Recognizing a mixed surface on glycine cleavage system protein H

A surface that mixes nonpolar and charged groups sets a binder two tasks: to cover the hydrocarbon closely enough to displace water, and to supply partners for any charges it buries. The site considered here, on glycine cleavage system protein H from Rhodocyclales, is such a surface, with nonpolar strand residues lying beside lysine, arginine and glutamate. The effects discussed come from computed structures, and real binding may differ.

The target sequence is: MAELRGCSYPEDLRYDAANHLWFAAESDDIWRVGVTPFGIAIAGEILLFTAKPAPRALNAGRAFGLLEAGKTVFPVKTPLDAELVEGNAALADSASLMNTDPYAAWLVRLRIPAADAAAHLLDWPAARIAITAQMDLWHFDDLRSFRPPLLGEGAKGLRA

The starting design, a 92-residue minibinder, is: MKYVVHAIDLKKKVIIANLFESDNELEARLALLDVFESGVDYAVVLERDNPEKSKKKVLRSDMPDFVKKALLEYIKARGIGKGKISLSKYLN

Predicted structure:
Amino acid sequence: MAELRGCSYPEDLRYDAANHLWFAAESDDIWRVGVTPFGIAIAGEILLFTAKPAPRALNAGRAFGLLEAGKTVFPVKTPLDAELVEGNAALADSASLMNTDPYAAWLVRLRIPAADAAAHLLDWPAARIAITAQMDLWHFDDLRSFRPPLLGEGAKGLRA
Amino acid sequence: MKYVVHAIDLKKKVIIANLFESDNELEARLALLDVFESGVDYAVVLERDNPEKSKKKVLRSDMPDFVKKALLEYIKARGIGKGKISLSKYLN
């Protein structure tokens, strides 16, 4: 488990820094997907998650679900072509688990061919570099002291 | 219908009121997601039968103040219109 400015990152996961996602392999082509601690911190308190109906094919950049936080509502997007296999029904009743245990709070299972995952998802050394740059842009010095910006531009990064 | 989806297109300077309505909250949330994917700047689900909750939701949101003002006035006028509402008068 690596630490970066108070955020914990398992070193054996894959990451999509742009969308603030972690990917945990369950098999050769099935991945549990959730939001990183940094992604949750800049979104603010998570209230609800709604997955699209499964099964469903998704092109890169399309949303697999919708997150509702205290101040903003935003789609959560796949970085690559994938099949949405299953949404986590348990989060319909307890989306606040994302706030306390983000790596237990998987949002969806995606099917992604192993070669595509290897080509498009970052390992931890590459993710650390990209996430550090984003943290700098957000003036994110430490998880415990960070306050998400009021309204507008701070939250738009998760909505793009 | 209890749940109503509205979208905001800042490029066209309009609220697109009542794009979708349903008595089922999940259906409204899925419609909200579809609206966001269509490329609008903001979208929101409001509750027709609970204007105070709807006002609180608008006020807490990350929408620009002039959009919030327009939506609050729409809610005060009973929020039943469908179609495009100009944002131009709220930009000044």

The binder presents mainly its first helix. From it, Arg29 rests against target Leu48, Leu30 against Thr50 and Pro53, Leu32 against Leu66, and Phe36 against Val73 and Pro75, with Leu33 and Glu37 on the same face. Binder Asp41, Tyr42 and Asp62 reach target Arg159. Each variant is built from and compared with the reference, the best design up to that point. Edits always refer to the binder.

Leu33Tyr is predicted to be severely damaging. In the reference, this helical leucine nestles among target Lys52, Gly65, Leu66 and Pro75, whereas the tyrosine variant cannot be placed reliably on the target. A long, rigid ring with a polar tip probably does not fit a space that suits a branched aliphatic chain.

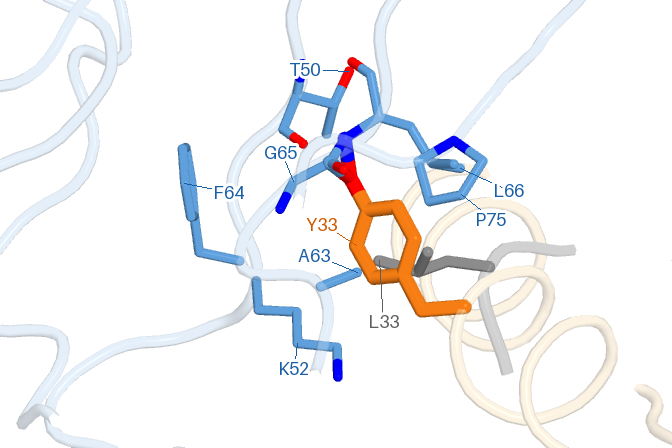
Leu33Tyr near target Lys52, Gly65, Leu66 and Pro75, with the old side chain gray, the new one orange and target residues blue. Dashes in these pictures mark polar contacts in a single prediction; the text follows the consensus of the predictions, so the two can differ.

With Arg29Glu, Glu37Asp and Lys57Glu together, predicted affinity is much lower, and no dependable complex emerges. Binder Glu37 ordinarily forms salt bridges with target Lys52 and Arg62 and hydrogen bonds to the Ala63 backbone. Aspartate keeps the charge but is one methylene shorter, and may fall short of these partners. The other edits replace the arginine against target Leu48 and put an acid where the second helix grazes target Glu68, so any of the three could contribute.

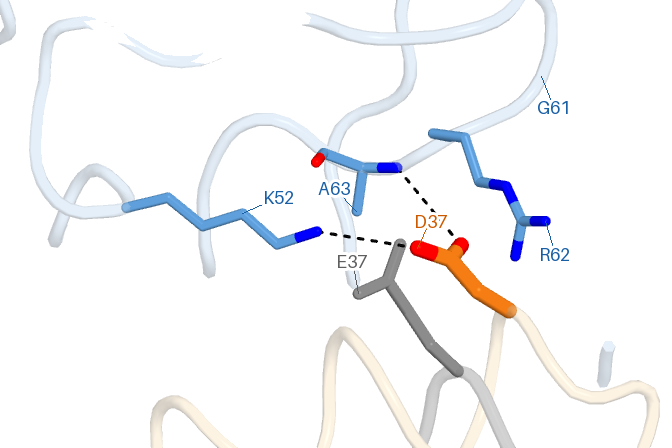
Glu37Asp beside target Lys52, Arg62 and Ala63.

The combination of Leu33Val, Tyr42Ile and Asp62Asn gives lower predicted affinity. Valine still touches target Lys52 and Leu66 but no longer reaches Gly65 or Pro75, and isoleucine loses the tyrosine's contact with target Arg159. In a binder loop, Asn62 keeps the backbone hydrogen bond to target Lys71 and lies against Thr72, Leu150 and Leu151, but lacks the aspartate's hydrogen bond to Thr72 and salt bridge to Arg159. These losses together plausibly outweigh the gains, which include contact between binder Phe36 and target Leu66.

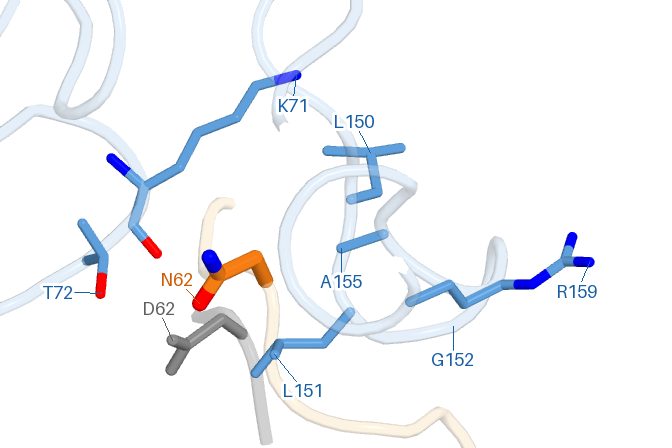
Asp62Asn with target Lys71, Thr72, Leu150, Leu151 and Arg159.

Ser88Lys is predicted to be tolerated, with essentially no change. Neither side chain at this loop position engages the target, so the added charge probably just faces water. The reference keeps serine.

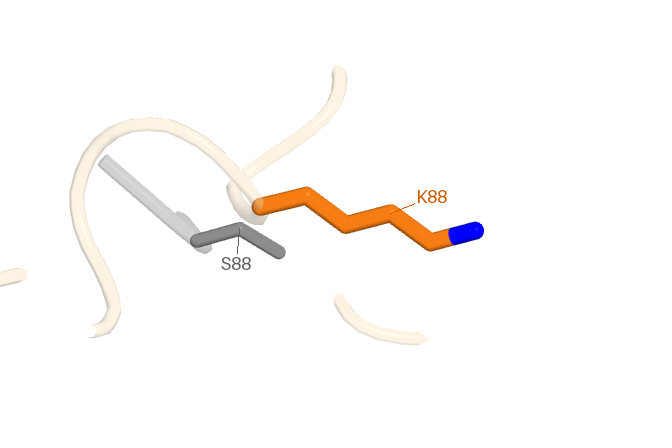
Ser88Lys, with no target residue near enough to draw.

For Asp62Tyr, predicted affinity is far lower. The aspartate's links to target Lys71, Thr72, Leu151 and Arg159 all disappear, and tyrosine makes no lasting contact in their place. The binder shifts on the target, and its Leu32 parts from target Leu66. This suggests that a small polar residue here helps to position the whole binder, a job the bulky ring cannot take over.

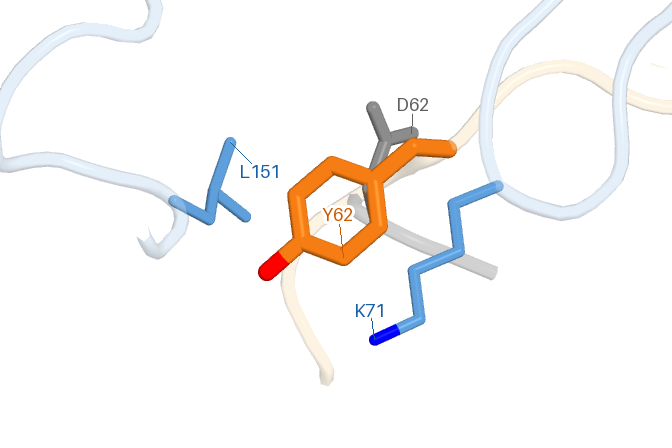
Asp62Tyr near target Lys71 and Leu151, with the old binder superimposed on the new pose.

Glu27Lys is predicted to be advantageous, and this variant becomes the reference. The position lies in the first helix, but neither residue makes persistent contact with the target. Reversing the charge might alter the binder's own electrostatics or its long-range attraction to the target; the contacts themselves offer no explanation.

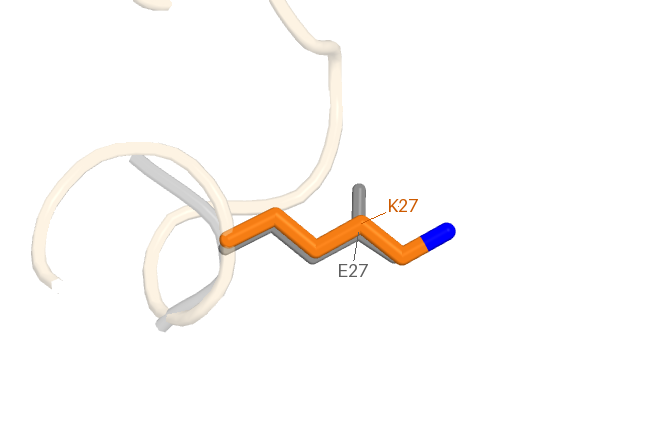
Glu27Lys, with no target residue within drawing range.

Predicted affinity is lower with Met1Phe. Both the flexible methionine and the aromatic ring stay clear of the target at the binder's amino terminus, so the interface does not account for the decline.

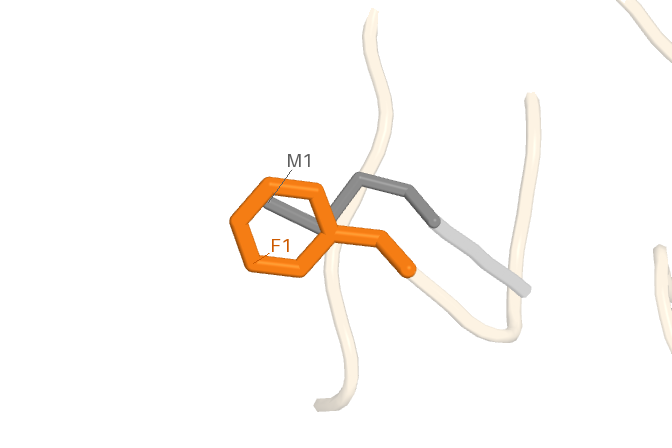
Met1Phe, shown without target residues because none is close.

Arg29Ser, Leu30Glu and Arg60Thr are jointly predicted to be very damaging, leaving the binding arrangement uncertain. Serine offers little to cover target Leu48, and glutamate brings a charge to where leucine lay against target Thr50 and Pro53. Threonine replaces a second-helix arginine that hydrogen bonds to the backbone of target Gly70. Stripping a charge of its water without giving it a partner is costly, which makes Leu30Glu a reasonable suspect, though its effect is not isolated.

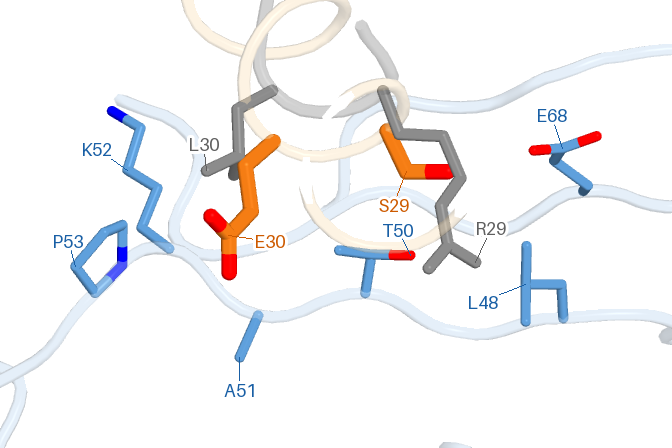
Leu30Glu and Arg29Ser near target Leu48, Thr50, Pro53 and Glu68.

Ser88Lys, now made alongside Lys27, leaves predicted affinity about the same. The loop position again has no stable contact with the target, and the edit is not carried forward.

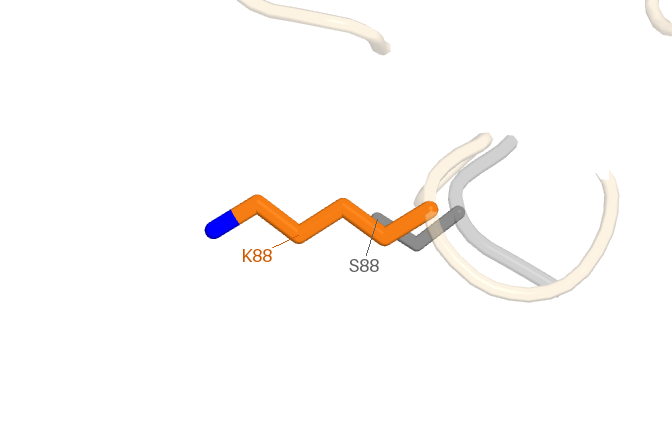
Ser88Lys, again with no target residue close enough to show.

Met63Phe is predicted to be damaging. Although it adjoins binder Asp62, this loop residue has no sustained target contact before or after the edit. Binder Phe36 gains contact with target Leu66, yet the design is no better for it. The ring may disturb the binder's own packing, but the contacts leave the cause open.

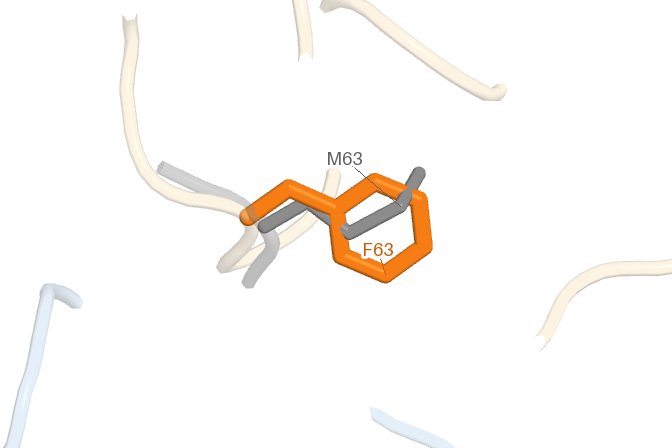
Met63Phe, with no target residue nearby to draw.

When Arg29Lys, Glu37Asn and Arg60Asn are combined, predicted affinity is sharply lower and the complex cannot be modelled with confidence. Lysine preserves the charge at position 29, but neutral asparagine cannot reproduce the salt bridges from binder Glu37 to target Lys52 and Arg62. The shorter Asn60 may also miss the backbone of target Gly70. Lost charge pairing is a likely factor among the three changes.

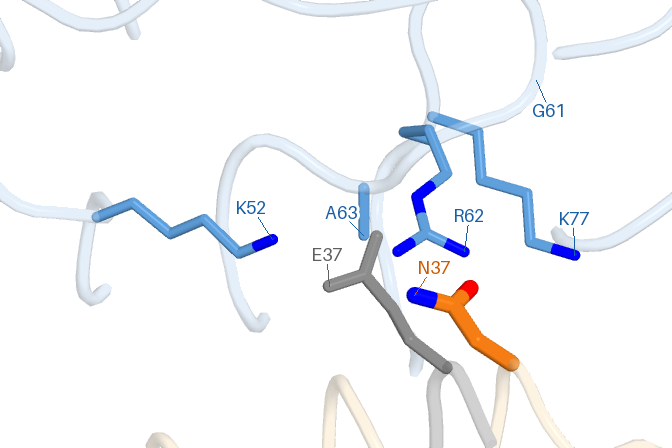
Glu37Asn near target Lys52, Arg62 and Ala63.

Arg29Thr, Glu37Trp and Asp62Trp make another set, predicted to be highly damaging. No trustworthy placement is found. In the current reference, binder Asp62 forms backbone hydrogen bonds with target Lys71 and Gly152 and also hydrogen bonds to Thr72. Large indoles replace both this acid and Glu37, while threonine shortens the side chain that lay against target Leu48. Crowding and lost polar bonds probably act together.

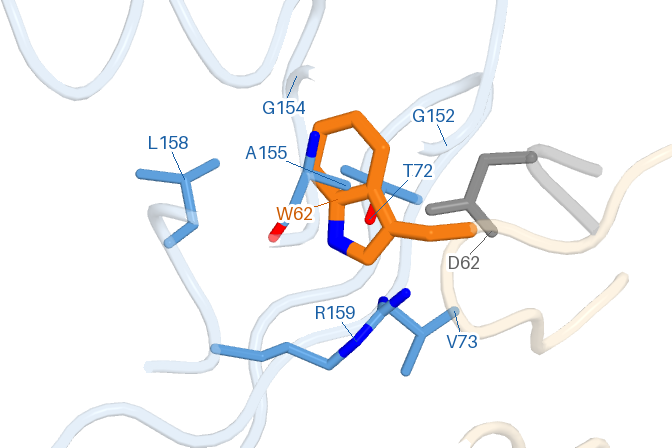
Asp62Trp near target Thr72, Gly152 and Arg159, with the variant overlaid on the earlier design's pose.

Lys76Glu lowers predicted affinity. This third-helix position makes no consistent target contact with either charge. Its charge change is the opposite of that in Glu27Lys, as is its outcome, which hints at an electrostatic effect. However, Ser88Lys adds positive charge without benefit, so net charge alone is an incomplete explanation.

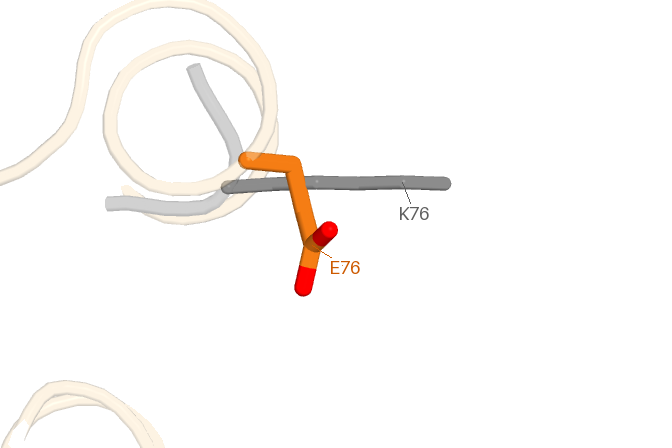
Lys76Glu, with no target residue in range to be drawn.

With Phe36Leu, Leu59Glu and Glu73Ser, predicted affinity is higher, and all three edits pass into the reference. Leucine keeps the phenylalanine's contacts with target Val73 and Pro75 but gives up one with Arg159. Meanwhile, binder Leu33 gains contact with target Ala63, and binder Asp41 regains a backbone hydrogen bond to target Arg159. The smaller side chain may let the helix settle more closely. Positions 59 and 73, in the binder's second and third helices, stay off the target but could act through the fold, so the credit belongs to the set.

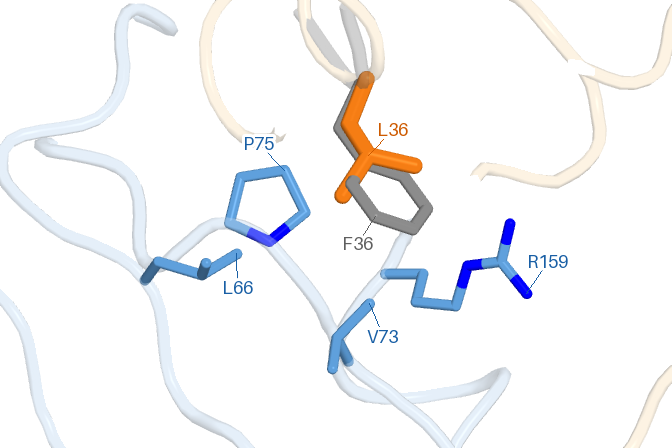
Phe36Leu with target Leu66, Val73, Pro75 and Arg159.

Asn24Asp is predicted to be tolerated, with no appreciable gain or loss. It exchanges an amide for a similarly sized acid in a loop that does not engage the target, and the reference keeps asparagine.

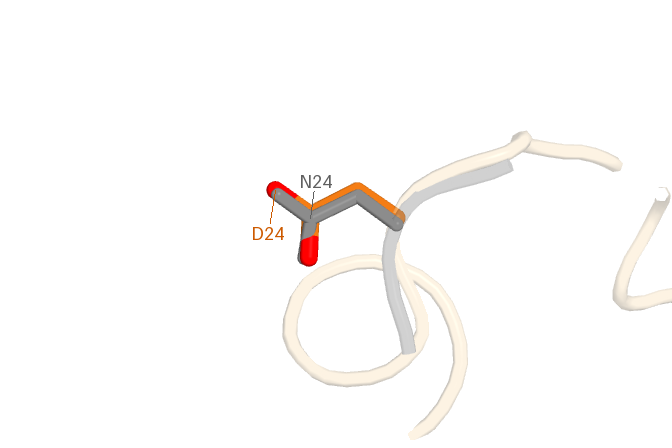
Asn24Asp, with no target residue near enough to appear.

The best design overall carries Glu27Lys, Phe36Leu, Leu59Glu and Glu73Ser. Its predicted affinity is higher than that of the start, and its interface is modelled with confidence. Binder Arg29 now forms a salt bridge with target Glu68, and binder Leu32 touches target Val73 as well as Leu66.

Its sequence is: MKYVVHAIDLKKKVIIANLFESDNELKARLALLDVLESGVDYAVVLERDNPEKSKKKVERSDMPDFVKKALLSYIKARGIGKGKISLSKYLN

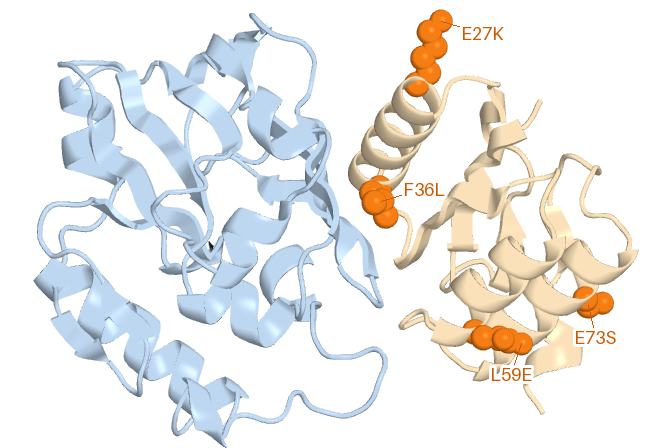
The whole final complex, with the target pale blue, the binder pale orange and side chains that differ from the start as orange spheres.

For this target, the predictions favor a helix with medium-sized aliphatic side chains at binder positions 30, 32, 33 and 36, covering target Thr50, Pro53, Leu66, Val73 and Pro75. Leucine serves at all four, and tyrosine at 33 is strongly disfavored. Around this strip, they favor a long acid at binder 37 for target Lys52 and Arg62, and arginines at binder 29 and 60, although these positions were changed only in combinations. A small acid at binder 62 suits the edge formed by target Lys71 and Thr72, while binder Asp41 and Tyr42 hold target Arg159. The changes to avoid are bulky rings at 33 or 62 and, less certainly, a charge at 30 or a shortened or neutral residue at 37. Positions away from the interface also move predicted affinity in both directions, so their edits are best assessed one at a time.